Engineer: The target is an arginase family protein from Bacteroidota: MLETMDKLHFDCYRVGSVKENMEEMEPVIRNSHLLSFDMTAVAHAYAPATTASPNGFNGEEACVLMRYAGMSPNINSIGIYGYDVQHDKDELTAKQISHMLWYVLDGRSRARREAQLDERDSFNEYHTAFAEVETTFLQSKKTGRWWMQLPDKKFIACSYKDYLLASSNEIPERWLRAQERG

The starting design is a 68-residue minibinder: GKSLIYMTEEERIKMFPLLKDIVIVPTSKEEKKKFVDELAKKYPGVDKEFIEELAYLIIINYKKKKDN

In silico complex, binder last:
Amino acid sequence: MLETMDKLHFDCYRVGSVKENMEEMEPVIRNSHLLSFDMTAVAHAYAPATTASPNGFNGEEACVLMRYAGMSPNINSIGIYGYDVQHDKDELTAKQISHMLWYVLDGRSRARREAQLDERDSFNEYHTAFAEVETTFLQSKKTGRWWMQLPDKKFIACSYKDYLLASSNEIPERWLRAQERG
Amino acid sequence: GKSLIYMTEEERIKMFPLLKDIVIVPTSKEEKKKFVDELAKKYPGVDKEFIEELAYLIIINYKKKKDN
């Protein structure tokens, strides 16, 4: 189980749901302050010093999620749980976790190039409307990442798919959930 | 100290032993400080502030030996 926390809200994500659309987790993590990663979500072959089942994230998928955490300007804590050090005599699970930590560093390296949102010349700006709500989207020229503006004029992280839905006069679920929270 | 953004591939490879040591970071504030100081001595080419940042950003909860 993968868990994230925005200040007053706690979200849980199941392995199967995450694997269907890994890219949609990037904006979720970019908007989050805490990421909780249970190593039992990794398939046992990649994390033998856990109680994991045979099915789950492969090692690279777990690393990609850690890269997203490293790229997030809002994440201030990453929790990794379920590691049984007593049963890790070949250090395979420790090595898997160390690769995940490496991807956190890689993510921070990639995100340092990101422009501040008030540096508008560094962004492509798109204006759209859905359900009679005018919405501004920004795409970073430096990283390609997306943000969308809420009615209170604040920007939150989003995906290209959110832009496509909005451009097709459909309400992006991420926009709707942000309104319910705020 | 070196910025995380500008690490070369060779620098990344040299960091793996440190990352493996970080997998077993103590949770208490006092034990973390000792641990960071020990790692800085073990890896003198790595900025201590960088080691501190990793140790406080990432929390790894693992099962410890009860008899040790």

Where is the site?

Analyst: It spans the target's strand from Ser77 to Tyr81, the adjoining loops, and the helical stretch from Ala94 to Arg112. The starting design has no reliable placement there. All the structures and binding effects we discuss are inferred by computation, not measured.

Engineer: What happens with glutamine in place of the binder's Arg12 and phenylalanine in place of Asn61?

Analyst: Predicted affinity is higher, and this becomes the working design. The binder now has a defined pose, with Gln12, in its first helix, against the target's Trp102. Phe61, on the binder's strand, lies against the target's Tyr81 and forms backbone hydrogen bonds with Ile80 and Gly82. Aromatic packing may steady that strand pairing, but neither change can be credited alone.

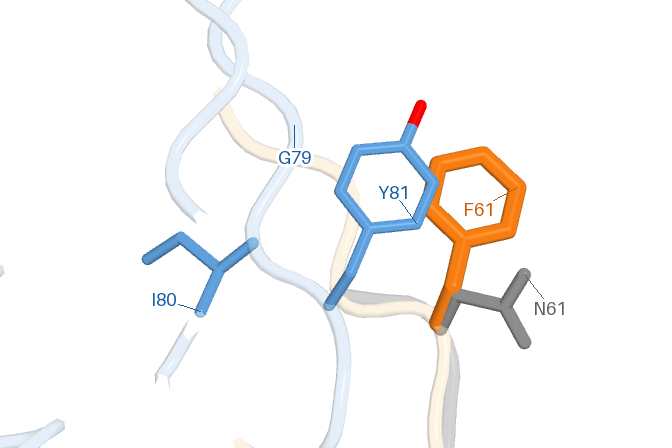
Phenylalanine in place of Asn61 near the target's Gly79, Ile80 and Tyr81, with the old side chain gray, the new orange and the target blue. In every panel, a dashed line is a polar contact in that particular model; the text counts only contacts that most of the models share.

Engineer: And glutamate in place of Phe16, in the first helix?

Analyst: Predicted affinity decreases. Phe16 rests on the target's His99, whereas the variant has no dependable pose. A charged carboxylate is probably a poor substitute for a broad nonpolar ring there.

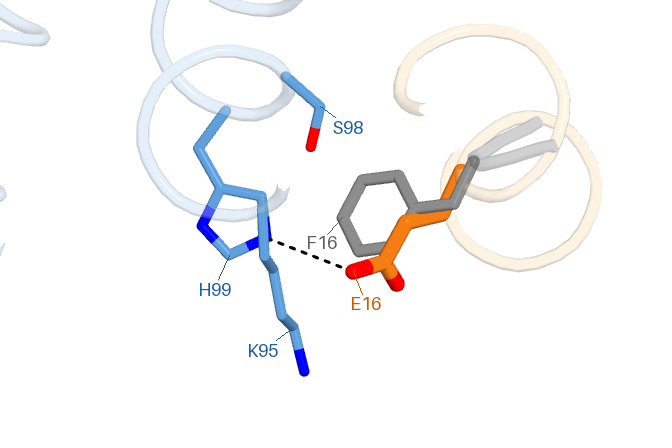
Glutamate in place of Phe16, beside the target's Lys95, Ser98 and His99.

Engineer: How about tyrosine in place of Lys20 and tryptophan in place of Leu57?

Analyst: The pair is expected to hurt, and the binder's placement becomes uncertain. Lys20, in the first helix, has a salt bridge to the target's Glu91 that tyrosine cannot make. Leu57, ending the third helix, touches the target's Asn76 and Ile78, where tryptophan may be too bulky. Either could be responsible.

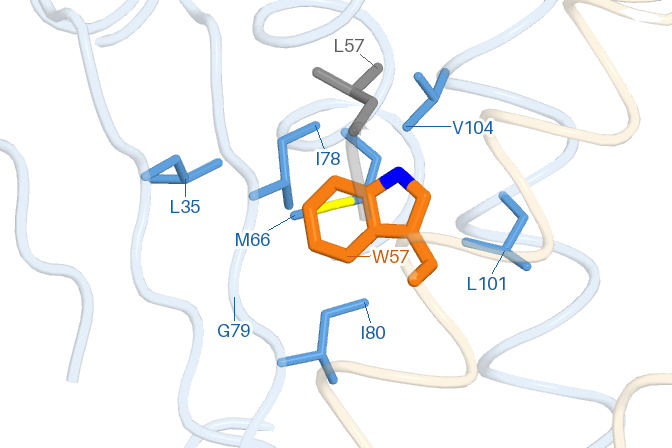
Tryptophan in place of Leu57, overlaid on the earlier pose near the target's Ile78, Leu101 and Val104.

Engineer: What does histidine in place of Lys2 do?

Analyst: It lowers predicted affinity. Lys2, in the opening loop, has no consistent contact with the target, so the contacts don't explain why the variant loses its pose.

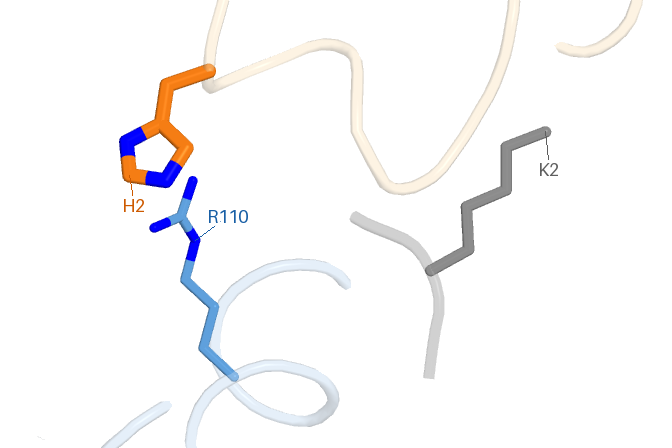
Histidine in place of Lys2, overlaid on the earlier pose near the target's Arg110.

Engineer: Take methionine in place of Leu4, tyrosine in place of Lys20 and lysine in place of Val23.

Analyst: Predicted affinity is lower, with no settled pose. Leu4 ordinarily touches the target's Leu105, and the Lys20 salt bridge is again removed. Val23, in a loop, nestles among the target's Tyr83, Ala94 and Ile97, a nonpolar patch likely to disfavor lysine's charge.

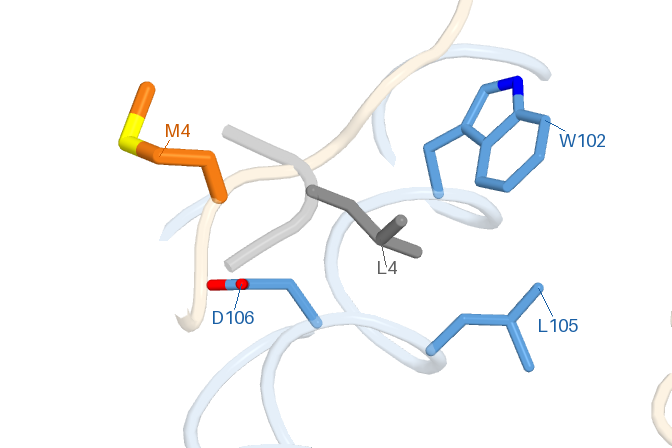
Methionine in place of Leu4, near the target's Trp102, Leu105 and Asp106.

Engineer: What about tryptophan in place of Ile58, leucine in place of Ile60 and tryptophan in place of Tyr62?

Analyst: These are expected to hurt. Along the binder's strand, Ile58 meets the target's Ile78, Leu101 and Val104, and Ile60 meets Ile80. Just beyond, Tyr62 covers the target's Tyr83 and Val85. The variant cannot be placed reliably, perhaps because the larger rings crowd a close fit.

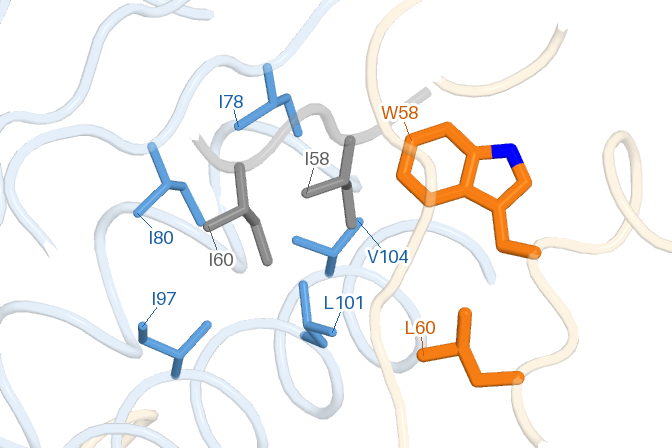
Tryptophan in place of Ile58 and leucine in place of Ile60, overlaid on the earlier pose near the target's Ile78, Ile80 and Leu101.

Engineer: Suppose we have tyrosine in place of Ile5 and leucine in place of Ile60.

Analyst: Predicted affinity decreases sharply, and no clear pose remains. Ile5, in the opening loop, has no regular contact to lose, while Ile60 sits against the target's Ile80. Isoleucine branches near the backbone and favors strands more than leucine does, which could matter, though the two changes aren't separated.

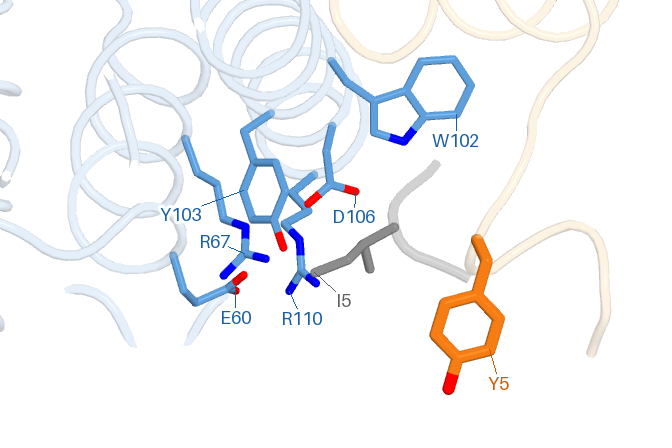
Tyrosine in place of Ile5, overlaid on the earlier pose near the target's Trp102, Tyr103 and Asp106.

Engineer: And lysine in place of Glu53, valine in place of Phe61 and glutamate in place of Lys63?

Analyst: Predicted affinity is much lower, and the pose is unresolved. Glu53, in the third helix, grazes the target's Arg108, which might repel lysine. Valine gives up the ring that lies on the target's Tyr81. Lys63 touches the target's Asp84, so glutamate could bring like charges together there too.

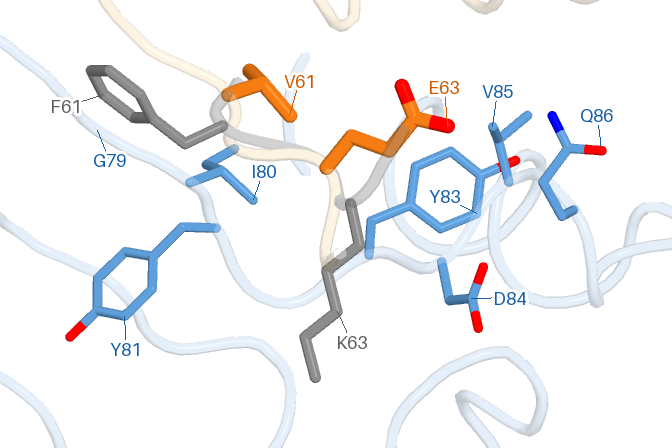
Valine in place of Phe61 and glutamate in place of Lys63, near the target's Tyr81, Tyr83 and Asp84.

Engineer: How do phenylalanine in place of Leu4, valine in place of Leu57 and phenylalanine in place of Tyr62 fare?

Analyst: They decrease predicted affinity and leave the placement in doubt. All three original residues touch the target: Leu4 at Leu105, Leu57 at Asn76 and Ile78, and Tyr62 at Tyr83 and Val85. The replacements are nonpolar, so altered shape or the missing tyrosine hydroxyl may be the cost.

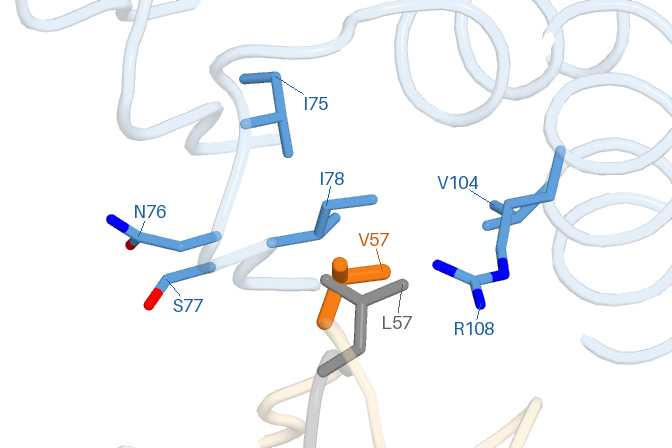
Valine in place of Leu57, near the target's Asn76, Ile78 and Arg108.

Engineer: What of proline in place of Ile5, arginine in place of Met15 and valine in place of Leu57?

Analyst: That set is expected to hurt, and it yields no firm pose. Proline constrains the opening loop, and arginine adds charge where Met15 brushes the target's Trp102. Valine may also disturb Leu57's packing and backbone hydrogen bond with the target's Ile78, but their shares are unknown.

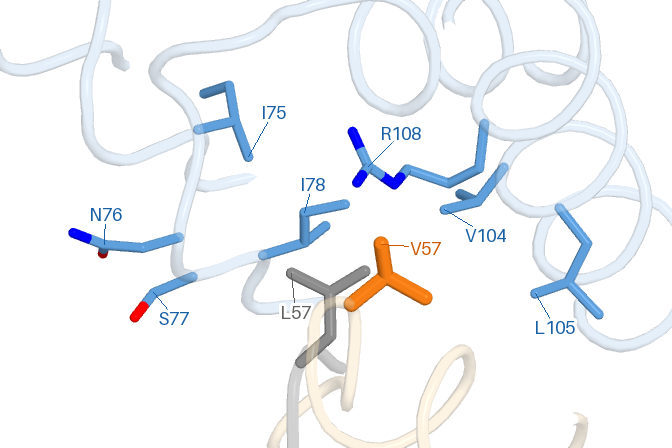
Valine in place of Leu57, beside the target's Ile78, Val104 and Leu105.

Engineer: And valine in place of Lys63 on its own?

Analyst: Predicted affinity increases, so Val63 joins the working design. Like lysine, it touches the target's Asp84 and hydrogen-bonds through its backbone to Tyr83, but it also packs against Gly82 and Tyr83. A compact, branched side chain seems to suit this spot just past the strand. Elsewhere, the binder's Val23 and Ile24 gain contacts, while Met7, Ile22 and Ile58 give some up.

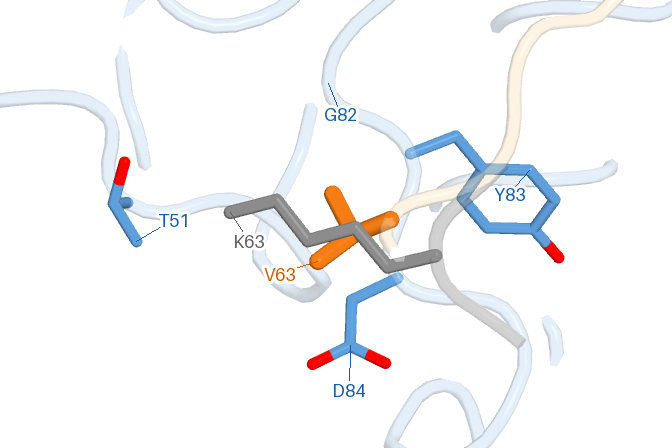
Valine in place of Lys63, beside the target's Gly82, Tyr83 and Asp84.

Engineer: Consider methionine in place of Ile13 and glutamate in place of Tyr62.

Analyst: Predicted affinity is far lower, with no trustworthy pose. Ile13, in the first helix, makes no lasting target contact. Tyr62 is the likelier cause, since glutamate trades the ring covering the target's Tyr83 and Val85 for a charge.

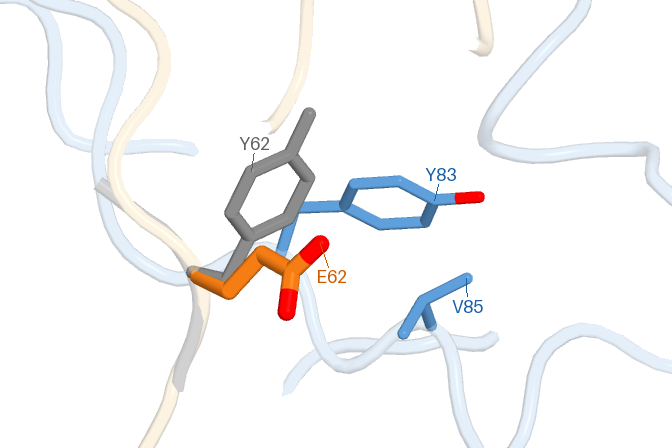
Glutamate in place of Tyr62, beside the target's Tyr83 and Val85.

Engineer: What about tryptophan in place of Phe16, asparagine in place of Ile22 and valine in place of Ile58?

Analyst: They are expected to hurt badly, and the binder has no clear position. Phe16 fits against the target's Ser98 and His99, where tryptophan may be oversized. Ile22 skims the target's Leu101, and Ile58 contacts both Leu101 and Ile78, so polar asparagine and shorter valine could thin the hydrophobic packing.

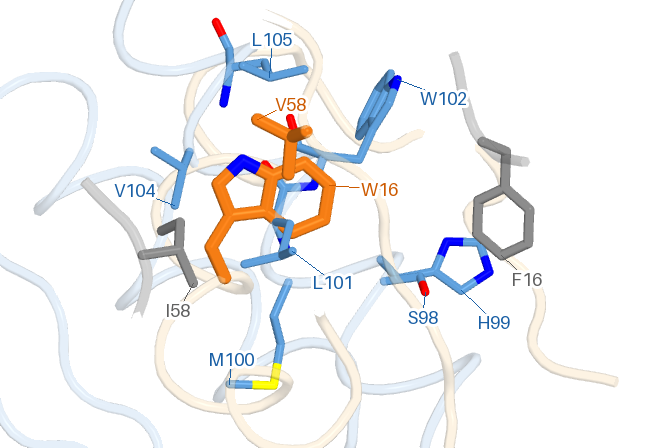
Tryptophan in place of Phe16 and valine in place of Ile58, overlaid on the earlier pose near the target's Ser98, His99 and Leu101.

Engineer: And tyrosine in place of Ile5, isoleucine in place of Met15 and isoleucine in place of Leu54?

Analyst: Predicted affinity is higher, and all three enter the working design. Ile5 by now touches the target's Arg112; Tyr5 keeps that contact and adds packing and a backbone hydrogen bond with Ser109. Ile54, in the third helix, sits against the target's Leu105, which leucine only grazed. Neither residue at binder position 15 makes a consistent contact, and Ile24 loses the target's Ala94. Tyr5's showing here casts suspicion on Leu60 in their earlier pairing, although the background differs.

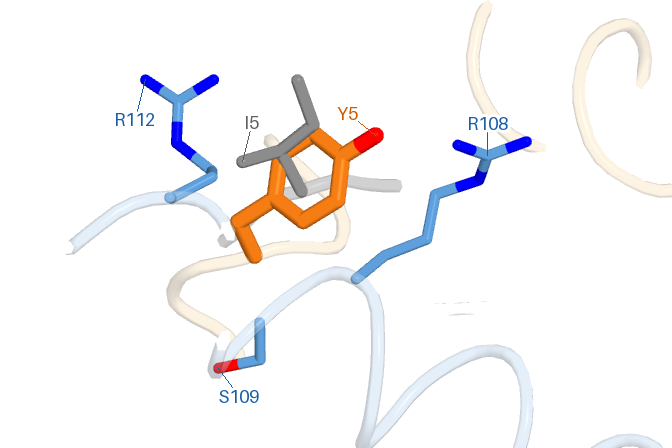
Tyrosine in place of Ile5, near the target's Arg108, Ser109 and Arg112.

Engineer: What does alanine in place of Leu4 do?

Analyst: It decreases predicted affinity steeply, and the pose is lost. Leu4 has no persistent target contact in this working design, so the contacts don't account for it. It touched the target's Leu105 earlier, and its bulk may help position the opening loop.

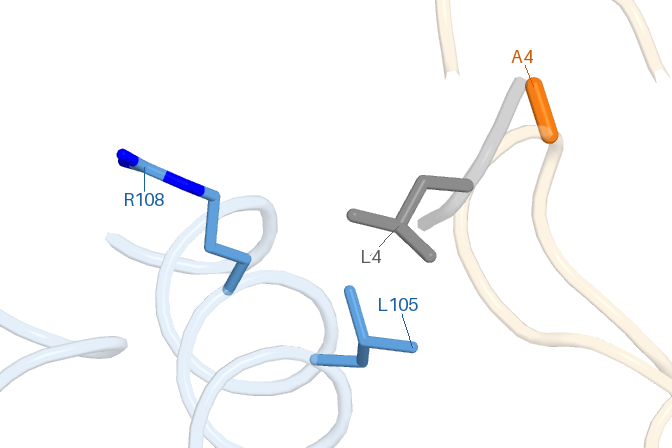
Alanine in place of Leu4, overlaid on the earlier pose near the target's Leu105 and Arg108.

Engineer: Take tyrosine in place of Phe16, phenylalanine in place of Ile59 and tyrosine in place of Ile60.

Analyst: Predicted affinity is much lower, without a convincing pose. Tyrosine adds a hydroxyl where Phe16 meets the target's Ser98 and His99. Ile59 forms backbone hydrogen bonds with the target's Ile78 and Ile80, and Ile60 leans on Ile80, so two large rings might disrupt the strand pairing.

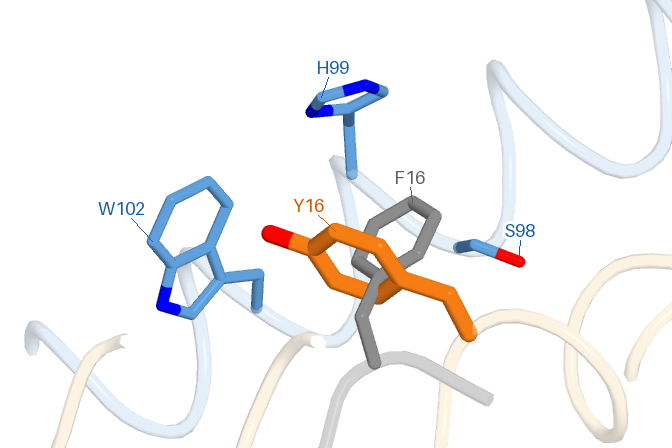
Tyrosine in place of Phe16, overlaid on the earlier pose near the target's Ser98, His99 and Trp102.

Engineer: How about histidine in place of Tyr6, leucine in place of Phe50 and leucine in place of Ala55?

Analyst: The combination is expected to help and is carried forward. His6, in the opening loop, reaches the target's Arg112, where Tyr6 had no regular contact. In the third helix, Leu50 gives up Phe50's contact with the target's Leu105, and position 55 stays out of contact. The binder's Tyr5 gains a hydrogen bond to the target's Arg108 and packing on Ala111, and Met7 reaches Leu105. The binder's Glu53 loses a salt bridge to the target's Arg108, and Phe16 and Val23 shed some packing. A better-seated loop may outweigh those losses.

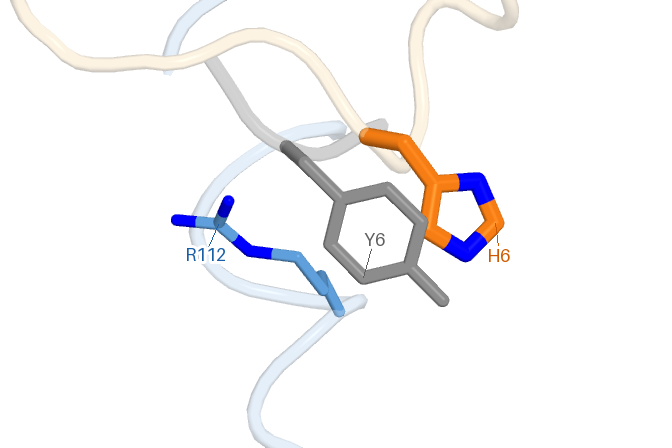
Histidine in place of Tyr6 beside the target's Arg112, with the old binder overlaid on the new pose.

Engineer: Which design is best overall?

Analyst: That last variant, with a confidently modelled interface and far higher predicted affinity than the start: GKSLYHMTEEEQIKIFPLLKDIVIVPTSKEEKKKFVDELAKKYPGVDKELIEEILYLIIIFYVKKKDN

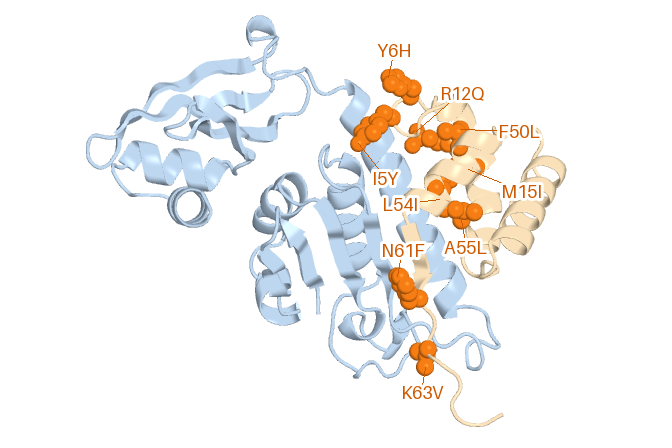
The final complex, with the target pale blue, the binder pale orange and side chains that differ from the start as orange spheres.

Engineer: So what does this target want from a binder?

Analyst: The predictions favor a strand, with its flanking residues, that pairs backbone to backbone with the target's Ile78, Ile80 and Tyr83. On the binder, that means aliphatic Leu57 and Ile58 to Ile60, aromatic Phe61 and Tyr62, and compact Val63.

They also favor nonpolar cover for the target's helix: the binder's Phe16 on His99 and Trp102, Leu19 and Ile58 on Leu101, Val23 on Ala94 and Ile97, and Leu4, Met7, Ile15 and Ile54 around Leu105. At the edges, the binder's Lys20 supplies a positive charge for the target's Glu91, Gln12 hydrogen-bonds to Ser109, and the polar rings of Tyr5 and His6 meet Arg108 and Arg112.

Single changes argue against glutamate at binder position 16, alanine at 4 and histidine at 2. Less certainly, because those changes come in groups, the predictions disfavor charge at 23 or 62, and resizing or reshaping the side chains from 57 to 60.